User: My target is the DNA repair protein RecO from the Microgenomates group. The site combines hydrophobic helix surfaces with charged residues on nearby helices, strands and loops.

Target: MRERTYSTEGIILKRRNWGEADKILTIFSKNHGKIRVVGKGVRRPTSRKRGSLELFSYTHIMLANGRSLDIITDAEIKESFDSWREDLVKVGVAYHLCEIVDRLTAEQQENKEVFNLLLASLRSLENLDYWQLYPLTENFKVKVLEELGFLERQPKADQPRAGIPKNLDAYIENLINGSLRTKRFLKTLTT

Starting minibinder: MSLEEYERRYKIYKKEYNKIYKEYKETKKLYEENPGGKIGKKLKERVDDLKFQKERLEVLMDP

Modelled complex:
Amino acid sequence: MRERTYSTEGIILKRRNWGEADKILTIFSKNHGKIRVVGKGVRRPTSRKRGSLELFSYTHIMLANGRSLDIITDAEIKESFDSWREDLVKVGVAYHLCEIVDRLTAEQQENKEVFNLLLASLRSLENLDYWQLYPLTENFKVKVLEELGFLERQPKADQPRAGIPKNLDAYIENLINGSLRTKRFLKTLTT
Amino acid sequence: MSLEEYERRYKIYKKEYNKIYKEYKETKKLYEENPGGKIGKKLKERVDDLKFQKERLEVLMDP
């Protein structure tokens, strides 16, 4: 026996309420890929983990192995991205980036390149003007698809992008057999 | 994040939530009264969109 505990850094991609006081979180971890875990008691106002498990946050998380889902035993926020959380347009972009990673990645498959790309993209939102946000999302999709093997890597930056689908959202929706729910948050950026 | 920053964020989310929730209720009622045909289909699509927008704000307001 064993008890088994481990820690990792992760970005919180989504979360939902579970029972009276708990949450189930989907976290894209640096070293363990995408994991689904339980935050016990995190909905209580007195929880020390409250705030450290906020959506989009980059957080150091301590976990104990559970029967089906691992359980968060502690969390320490590394980066909360407070600088753009009041900007609902940038929040919509963050939702979209997180959905892309969530829907395209398999559980428990490590991909440090996708992790670093997501982290860098979330950091960049602070300093981007609105006209830069749609190009950010399009470039993010291309790079994630390349890292996951759904697109061939592009040639040098000074050449036209060859072989990239004209409608990246439709391409991704075909890969995941479903619709990207958050693309509606980007409508103001394309008009 | 300071308490002041949290409270300001919450006010922004809550204001948007109240707008979305009001439109959601109104549109859902219209859909329930007019479920068929092209009008019903468009109303259903709008109800679903508003529900998703409402739900994302609920997540944001519950840190």

Advisor: The binder meets that site with two helices and a short tail. All structures and changes in binding here are computed, not measured.

User: Binder F52, in helix 2, rests against target R181, T182, R184 and F185, while binder L57 grazes target L88. Is F52Y+L57M enhancing, neutral or detrimental for affinity?

Advisor: Strongly detrimental, as predicted. No reliable binding pose emerges, and neither swap can be blamed individually.

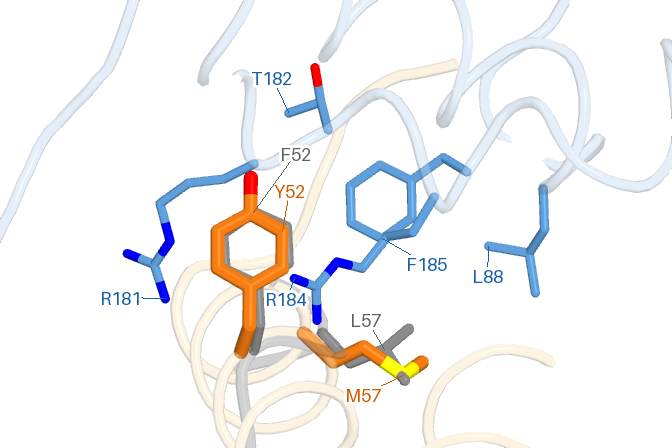
F52Y+L57M overlaid on the starting pose, with old side chains gray, new ones orange, and target L88, R181, T182, R184 and F185 blue. The close-ups each come from a single predicted structure, whose polar contacts are dashed; some don't hold up in repeat predictions, and the text doesn't count them.

User: Binder D49, in helix 2, forms a salt bridge with target R184. Will the target be bound less tightly after D49W?

Advisor: Yes, far less tightly in the model, which cannot place this candidate with confidence. Trading a charge pair for a bulky ring is a plausible cause.

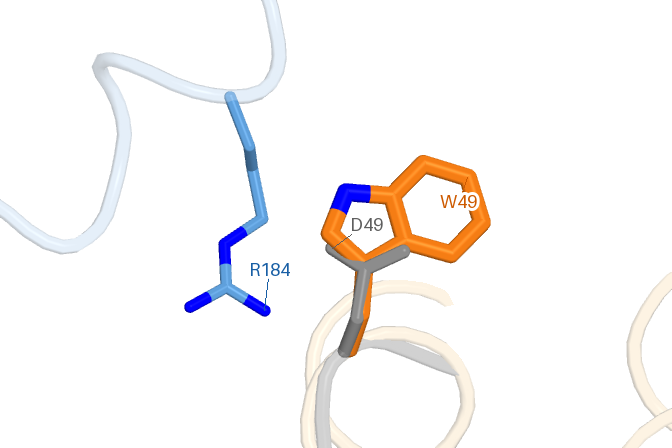
D49W overlaid near target R184.

User: Binder E16, in helix 1, leans on target L88. How's binding affected by E16T?

Advisor: Very negatively, the prediction says, with no dependable pose. Threonine may be too short to reach L88, and it suits helices poorly.

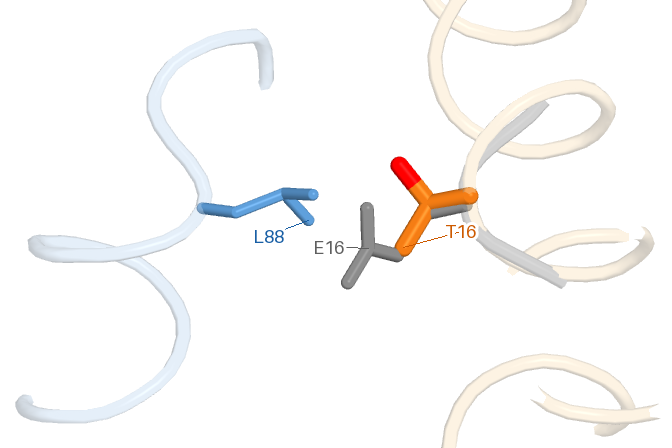
E16T overlaid near target L88.

User: Binder R9, in helix 1, pairs with target E54 and D82 and lies against R85 and E86. Is R9Q favourable or unfavourable?

Advisor: Predicted to be highly unfavourable, leaving the placement uncertain. Losing those salt bridges probably outweighs any relief from repulsion by target R85.

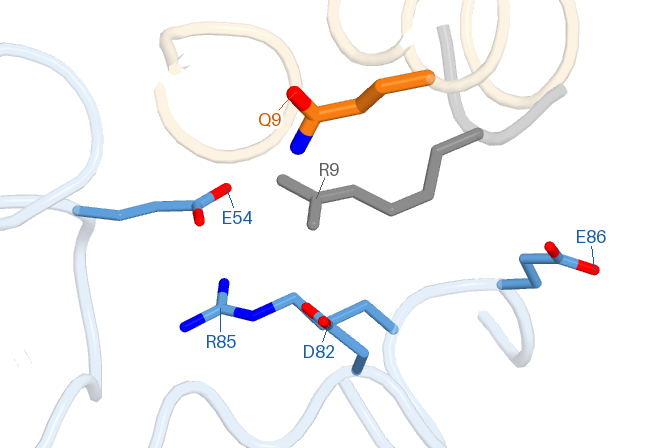
R9Q overlaid near target E54, D82, R85 and E86.

User: Binder E16 touches target L88, and the binder's terminal P63 touches target E54. How would you classify E16K+P63I?

Advisor: Severely detrimental to computed affinity. Without a trustworthy pose, contacts cannot say whether the charge reversal or the lost proline matters more.

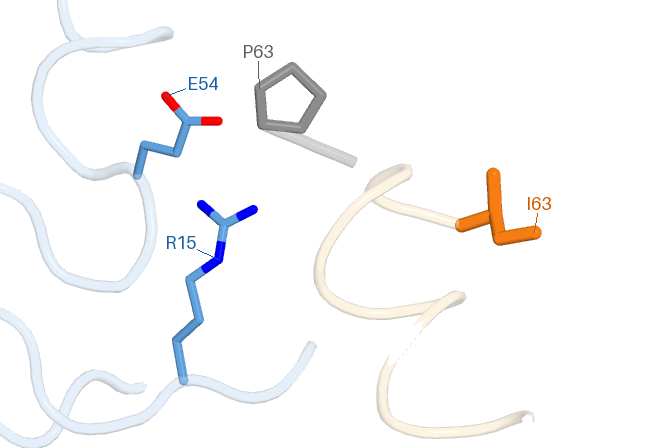
P63I overlaid near target R15 and E54.

User: Binder R56, in helix 2, lies on target Y95 and F185, with a backbone hydrogen bond to Y95. Binder F52 shares F185. Does F52Y+R56K loosen binding?

Advisor: Yes, predicted binding is much looser, and no clear pose results. F52Y again has a partner swap, so its own effect is unknown.

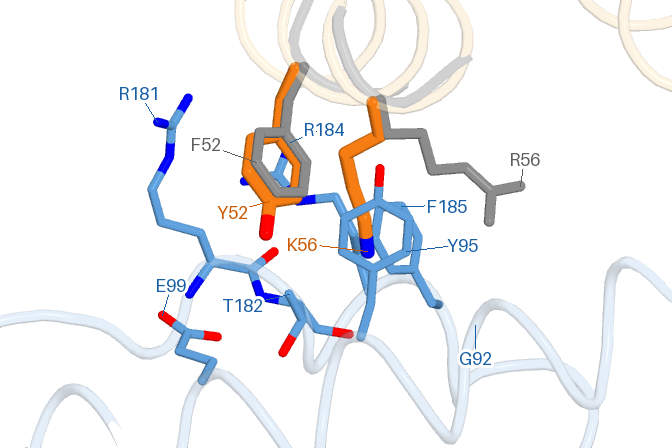
F52Y+R56K overlaid near target G92, Y95, E99, R181, T182, R184 and F185.

User: How's binding affected by F52D alone, replacing the ring that covers target R181, T182, R184 and F185?

Advisor: Very negatively in the prediction, with no convincing complex. Despite the nearby arginines, a small acid apparently cannot replace the ring's packing.

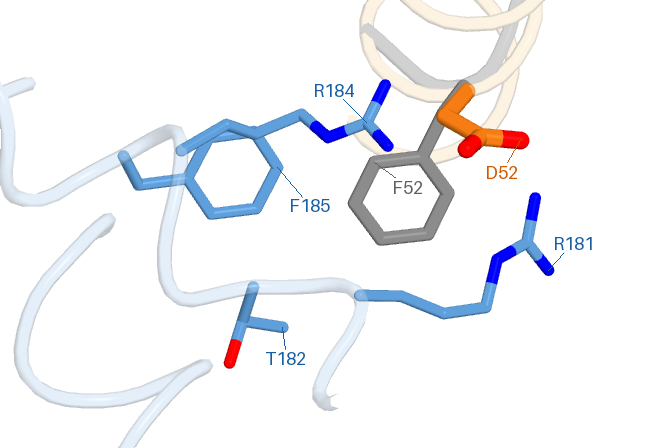
F52D overlaid near target R181, T182, R184 and F185.

User: Binder V59, late in helix 2, only brushes target R15, L55 and Y95. Is V59D favourable or unfavourable?

Advisor: Highly favourable for predicted binding, so this candidate replaces the start as the incumbent. D59 makes a salt bridge and a backbone hydrogen bond with target R15, and binder Q53 now meets target F185. The acid likely turns an underused position into a charge anchor.

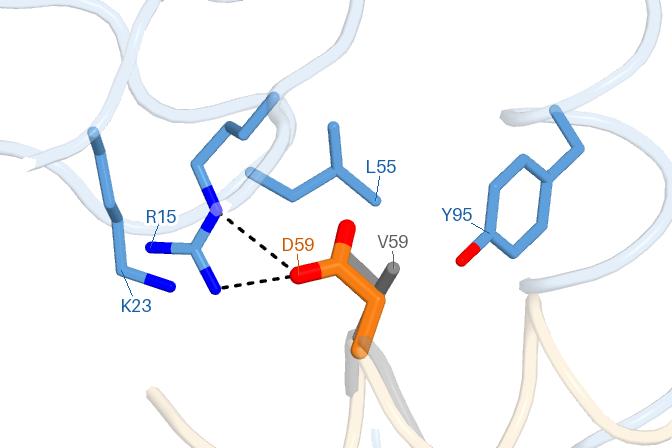
V59D with target R15, K23, L55 and Y95.

User: Binder L60, in helix 2, sits on target V91 and Y95, and binder E16 on target L88. Classify E16M+L60W against the new incumbent.

Advisor: Detrimental, as modelled. M16 touches target L88 and L189. W60 reaches target E86, L88 and V91 and hydrogen-bonds with Y95 and the R85 backbone. However, binder R9 loses its bridge to target E54 and its packing on R85 and E86, so the large ring may be crowding it.

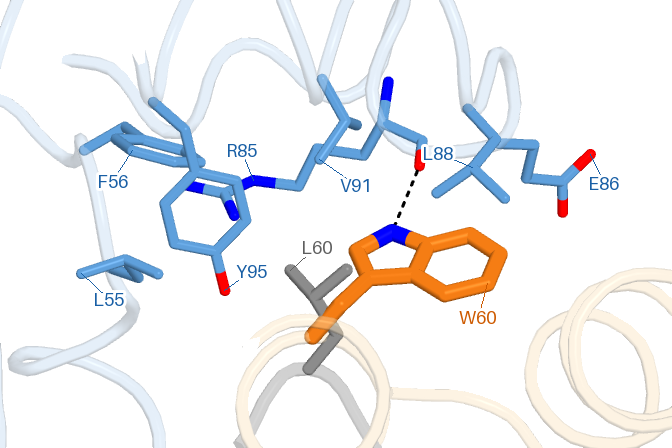
L60W with target L55, F56, R85, E86, L88, V91 and Y95.

User: Binder I12, in helix 1, contacts target E86 and L88. Binder P63 contacts target E54 and hydrogen-bonds through its backbone to R15. Is the target held less tightly after I12M+P63N?

Advisor: Yes, far less tightly by prediction. M12 keeps the same neighbours, while N63 hydrogen-bonds to E54 but drops the bond to R15. That loss or a floppier tail could contribute, though the contacts hardly explain so large a fall.

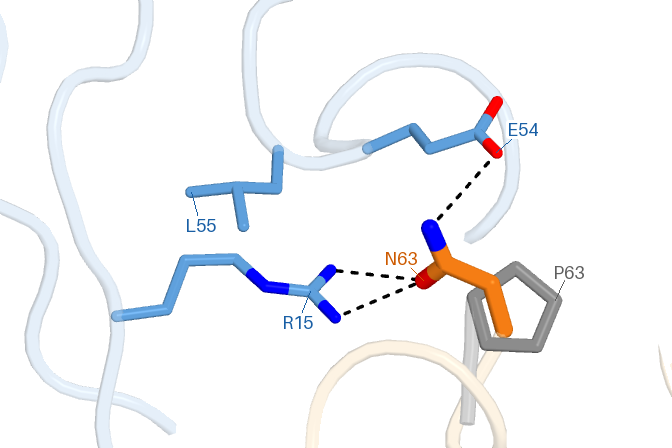
P63N with target R15, E54 and L55.

User: Binder F52 now covers target R181, T182 and F185, and binder R56 covers target Y95 and F185. How does F52L+R56W affect binding?

Advisor: Negatively, in the model. L52 trades target T182 for R184, and W56 keeps the old contacts while adding target V91 and G92. The decline has no obvious cause, but touching more residues need not mean fitting better.

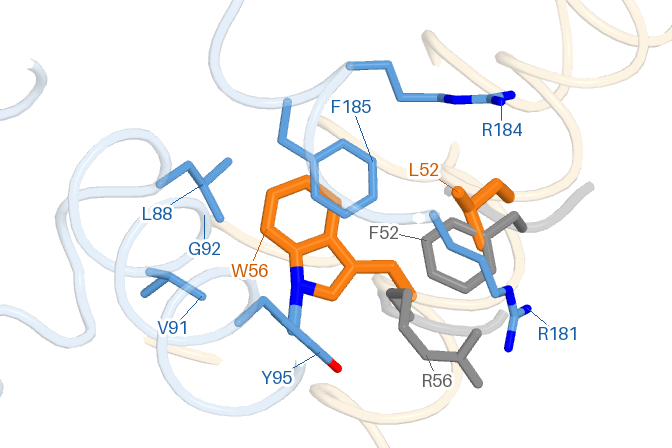
F52L+R56W with target L88, V91, G92, Y95, R181, R184 and F185.

User: Binder D59 pairs with target R15, and binder F52 sits as before. Is F52L+D59N favourable or unfavourable?

Advisor: Very unfavourable for computed binding. N59 hydrogen-bonds to R15 and touches target L55, and binder D62 gains a hydrogen bond to target N17, but the salt bridge is gone. L52 contacts only target R181 and R184. Hydrogen bonds may substitute poorly for charge here, although the lost ring could share the blame.

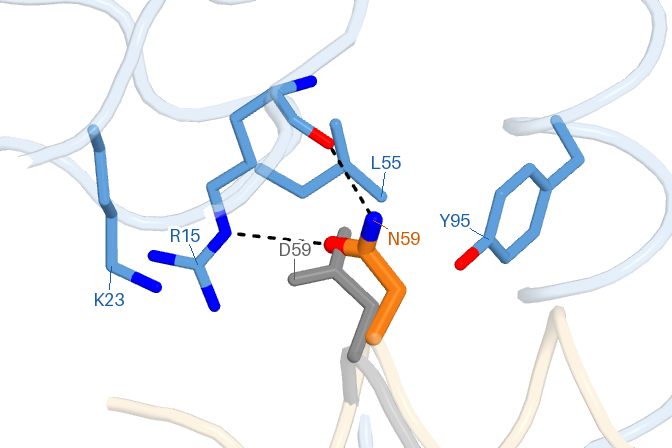
D59N with target R15, K23, L55 and Y95.

User: With binder I12 against target E86 and L88, and binder D59 bridging to target R15, how would you classify I12K+D59M?

Advisor: Sharply detrimental in the prediction, with no settled pose. Removing the acid and putting a charge beside hydrophobic L88 could both hurt.

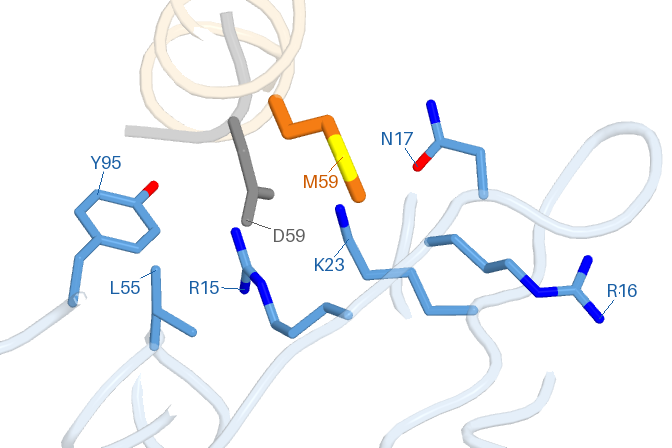
D59M overlaid on the incumbent's pose near target R15, R16, N17, K23, L55 and Y95.

User: Binder F52 still meets target R181, T182 and F185, and binder R56 meets target Y95 and F185. Will F52Y+R56Q weaken binding?

Advisor: No, binding is predicted to tighten, and this candidate, retaining V59D, becomes the incumbent. Y52 rests only on R181, Q56 preserves the arginine's contacts, and binder I20 reaches target T188, while binder R9 leaves target E86. Shedding positive charge near the target's arginines may help, but neither swap is isolated.

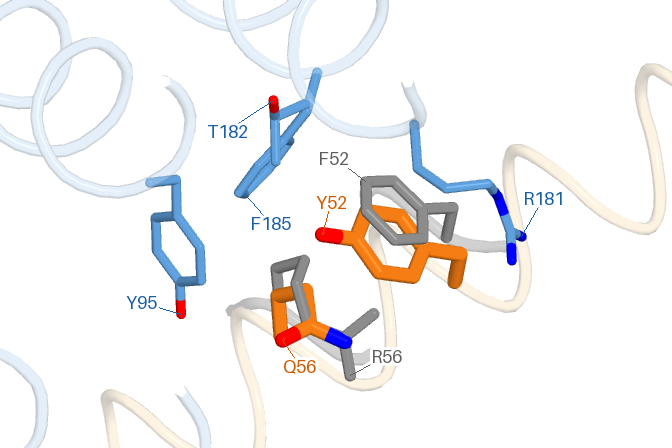
F52Y+R56Q with target Y95, R181, T182 and F185.

User: Binder E5, in helix 1, lies against the like-charged target D82, and binder Y52 against target R181. How's binding affected by E5D+Y52D?

Advisor: Negatively, as computed, even though D52 forms a salt bridge with R181. D5 now neighbours another acid, target E86. Contacts shift elsewhere: binder Q56 hydrogen-bonds to target R181 instead of Y95, binder D48 loses its bond to R181, and binder I20 leaves target T188. Again, a ring may suit position 52 better.

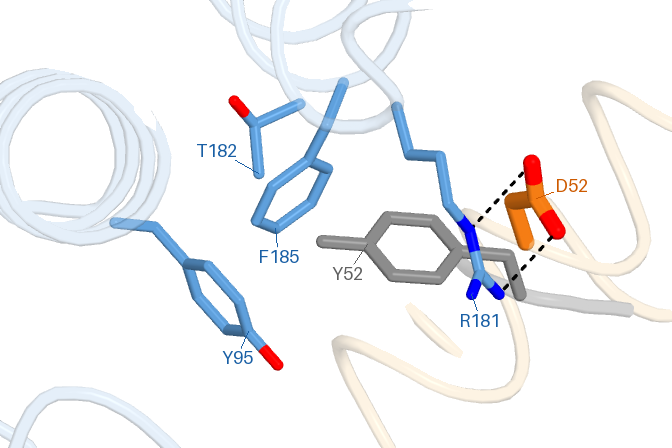
Y52D with target Y95, R181, T182 and F185.

User: Binder D49 pairs with target R184, and binder Y52 touches target R181. Is D49E+Y52W favourable or unfavourable?

Advisor: Neither; the prediction looks neutral, so the incumbent stays. E49 keeps the salt bridge, and W52 touches R181 plus target F185. Conserving an acid and an aromatic probably preserves what matters.

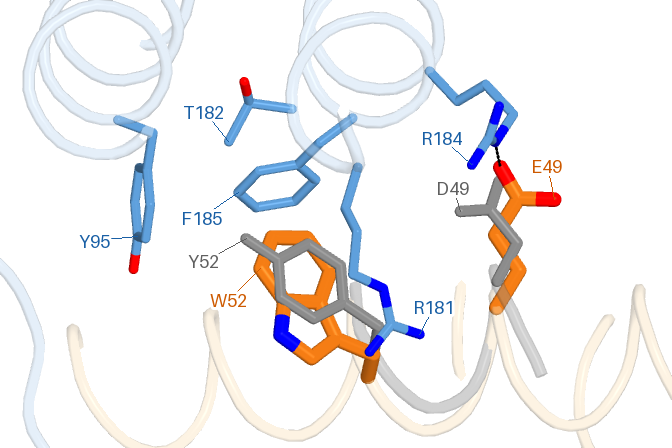
D49E+Y52W with target Y95, R181, T182, R184 and F185.

User: Binder E5 remains beside target D82. Is E5Q enhancing, neutral or detrimental?

Advisor: Neutral for predicted affinity, and it is not carried forward. Q5 only skims target D82 and E86, so any relief from repulsion may be offset by lost contact.

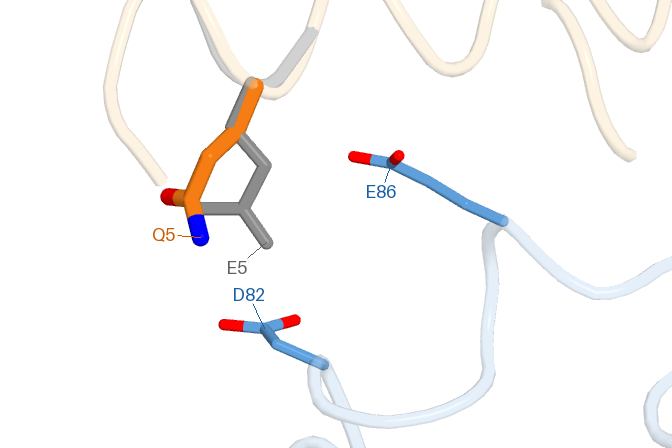
E5Q with target D82 and E86.

User: Which design comes out best, and what does this target want?

Advisor: The incumbent, F52Y+R56Q+V59D, has a confidently modelled interface and is predicted to bind far better than the start.

Final sequence: MSLEEYERRYKIYKKEYNKIYKEYKETKKLYEENPGGKIGKKLKERVDDLKYQKEQLEDLMDP

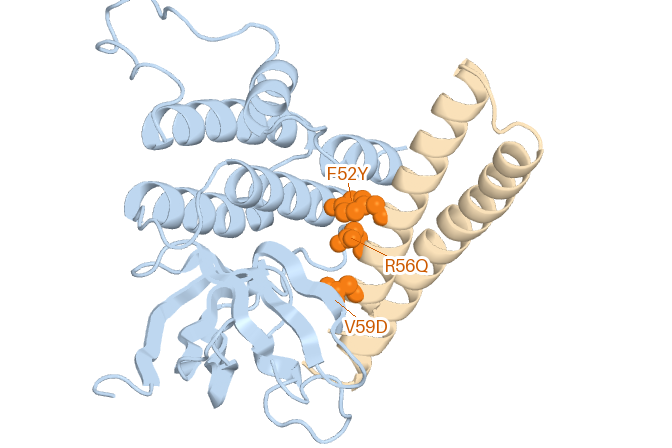
The final complex, with the target pale blue, the binder pale orange and the F52Y+R56Q+V59D side chains as orange spheres.

The predictions most clearly favour an acid at binder position 59, facing target R15 and K23, with binder D62 alongside pairing with target K23 and R50. They also favour keeping arginine at 9 for target E54 and D82, an acid at 49 for target R184, and glutamate over threonine at 16 against target L88.

Paired swaps give less certain support to an aromatic at 52 beside target R181, glutamine at 56 over target Y95 and F185, and keeping binder I12, L60 and P63. Position 5 tolerates glutamine. The predictions argue against removing the charge anchors at 9, 49 and 59, shrinking residue 52, or putting tryptophan at 49, 56 or 60.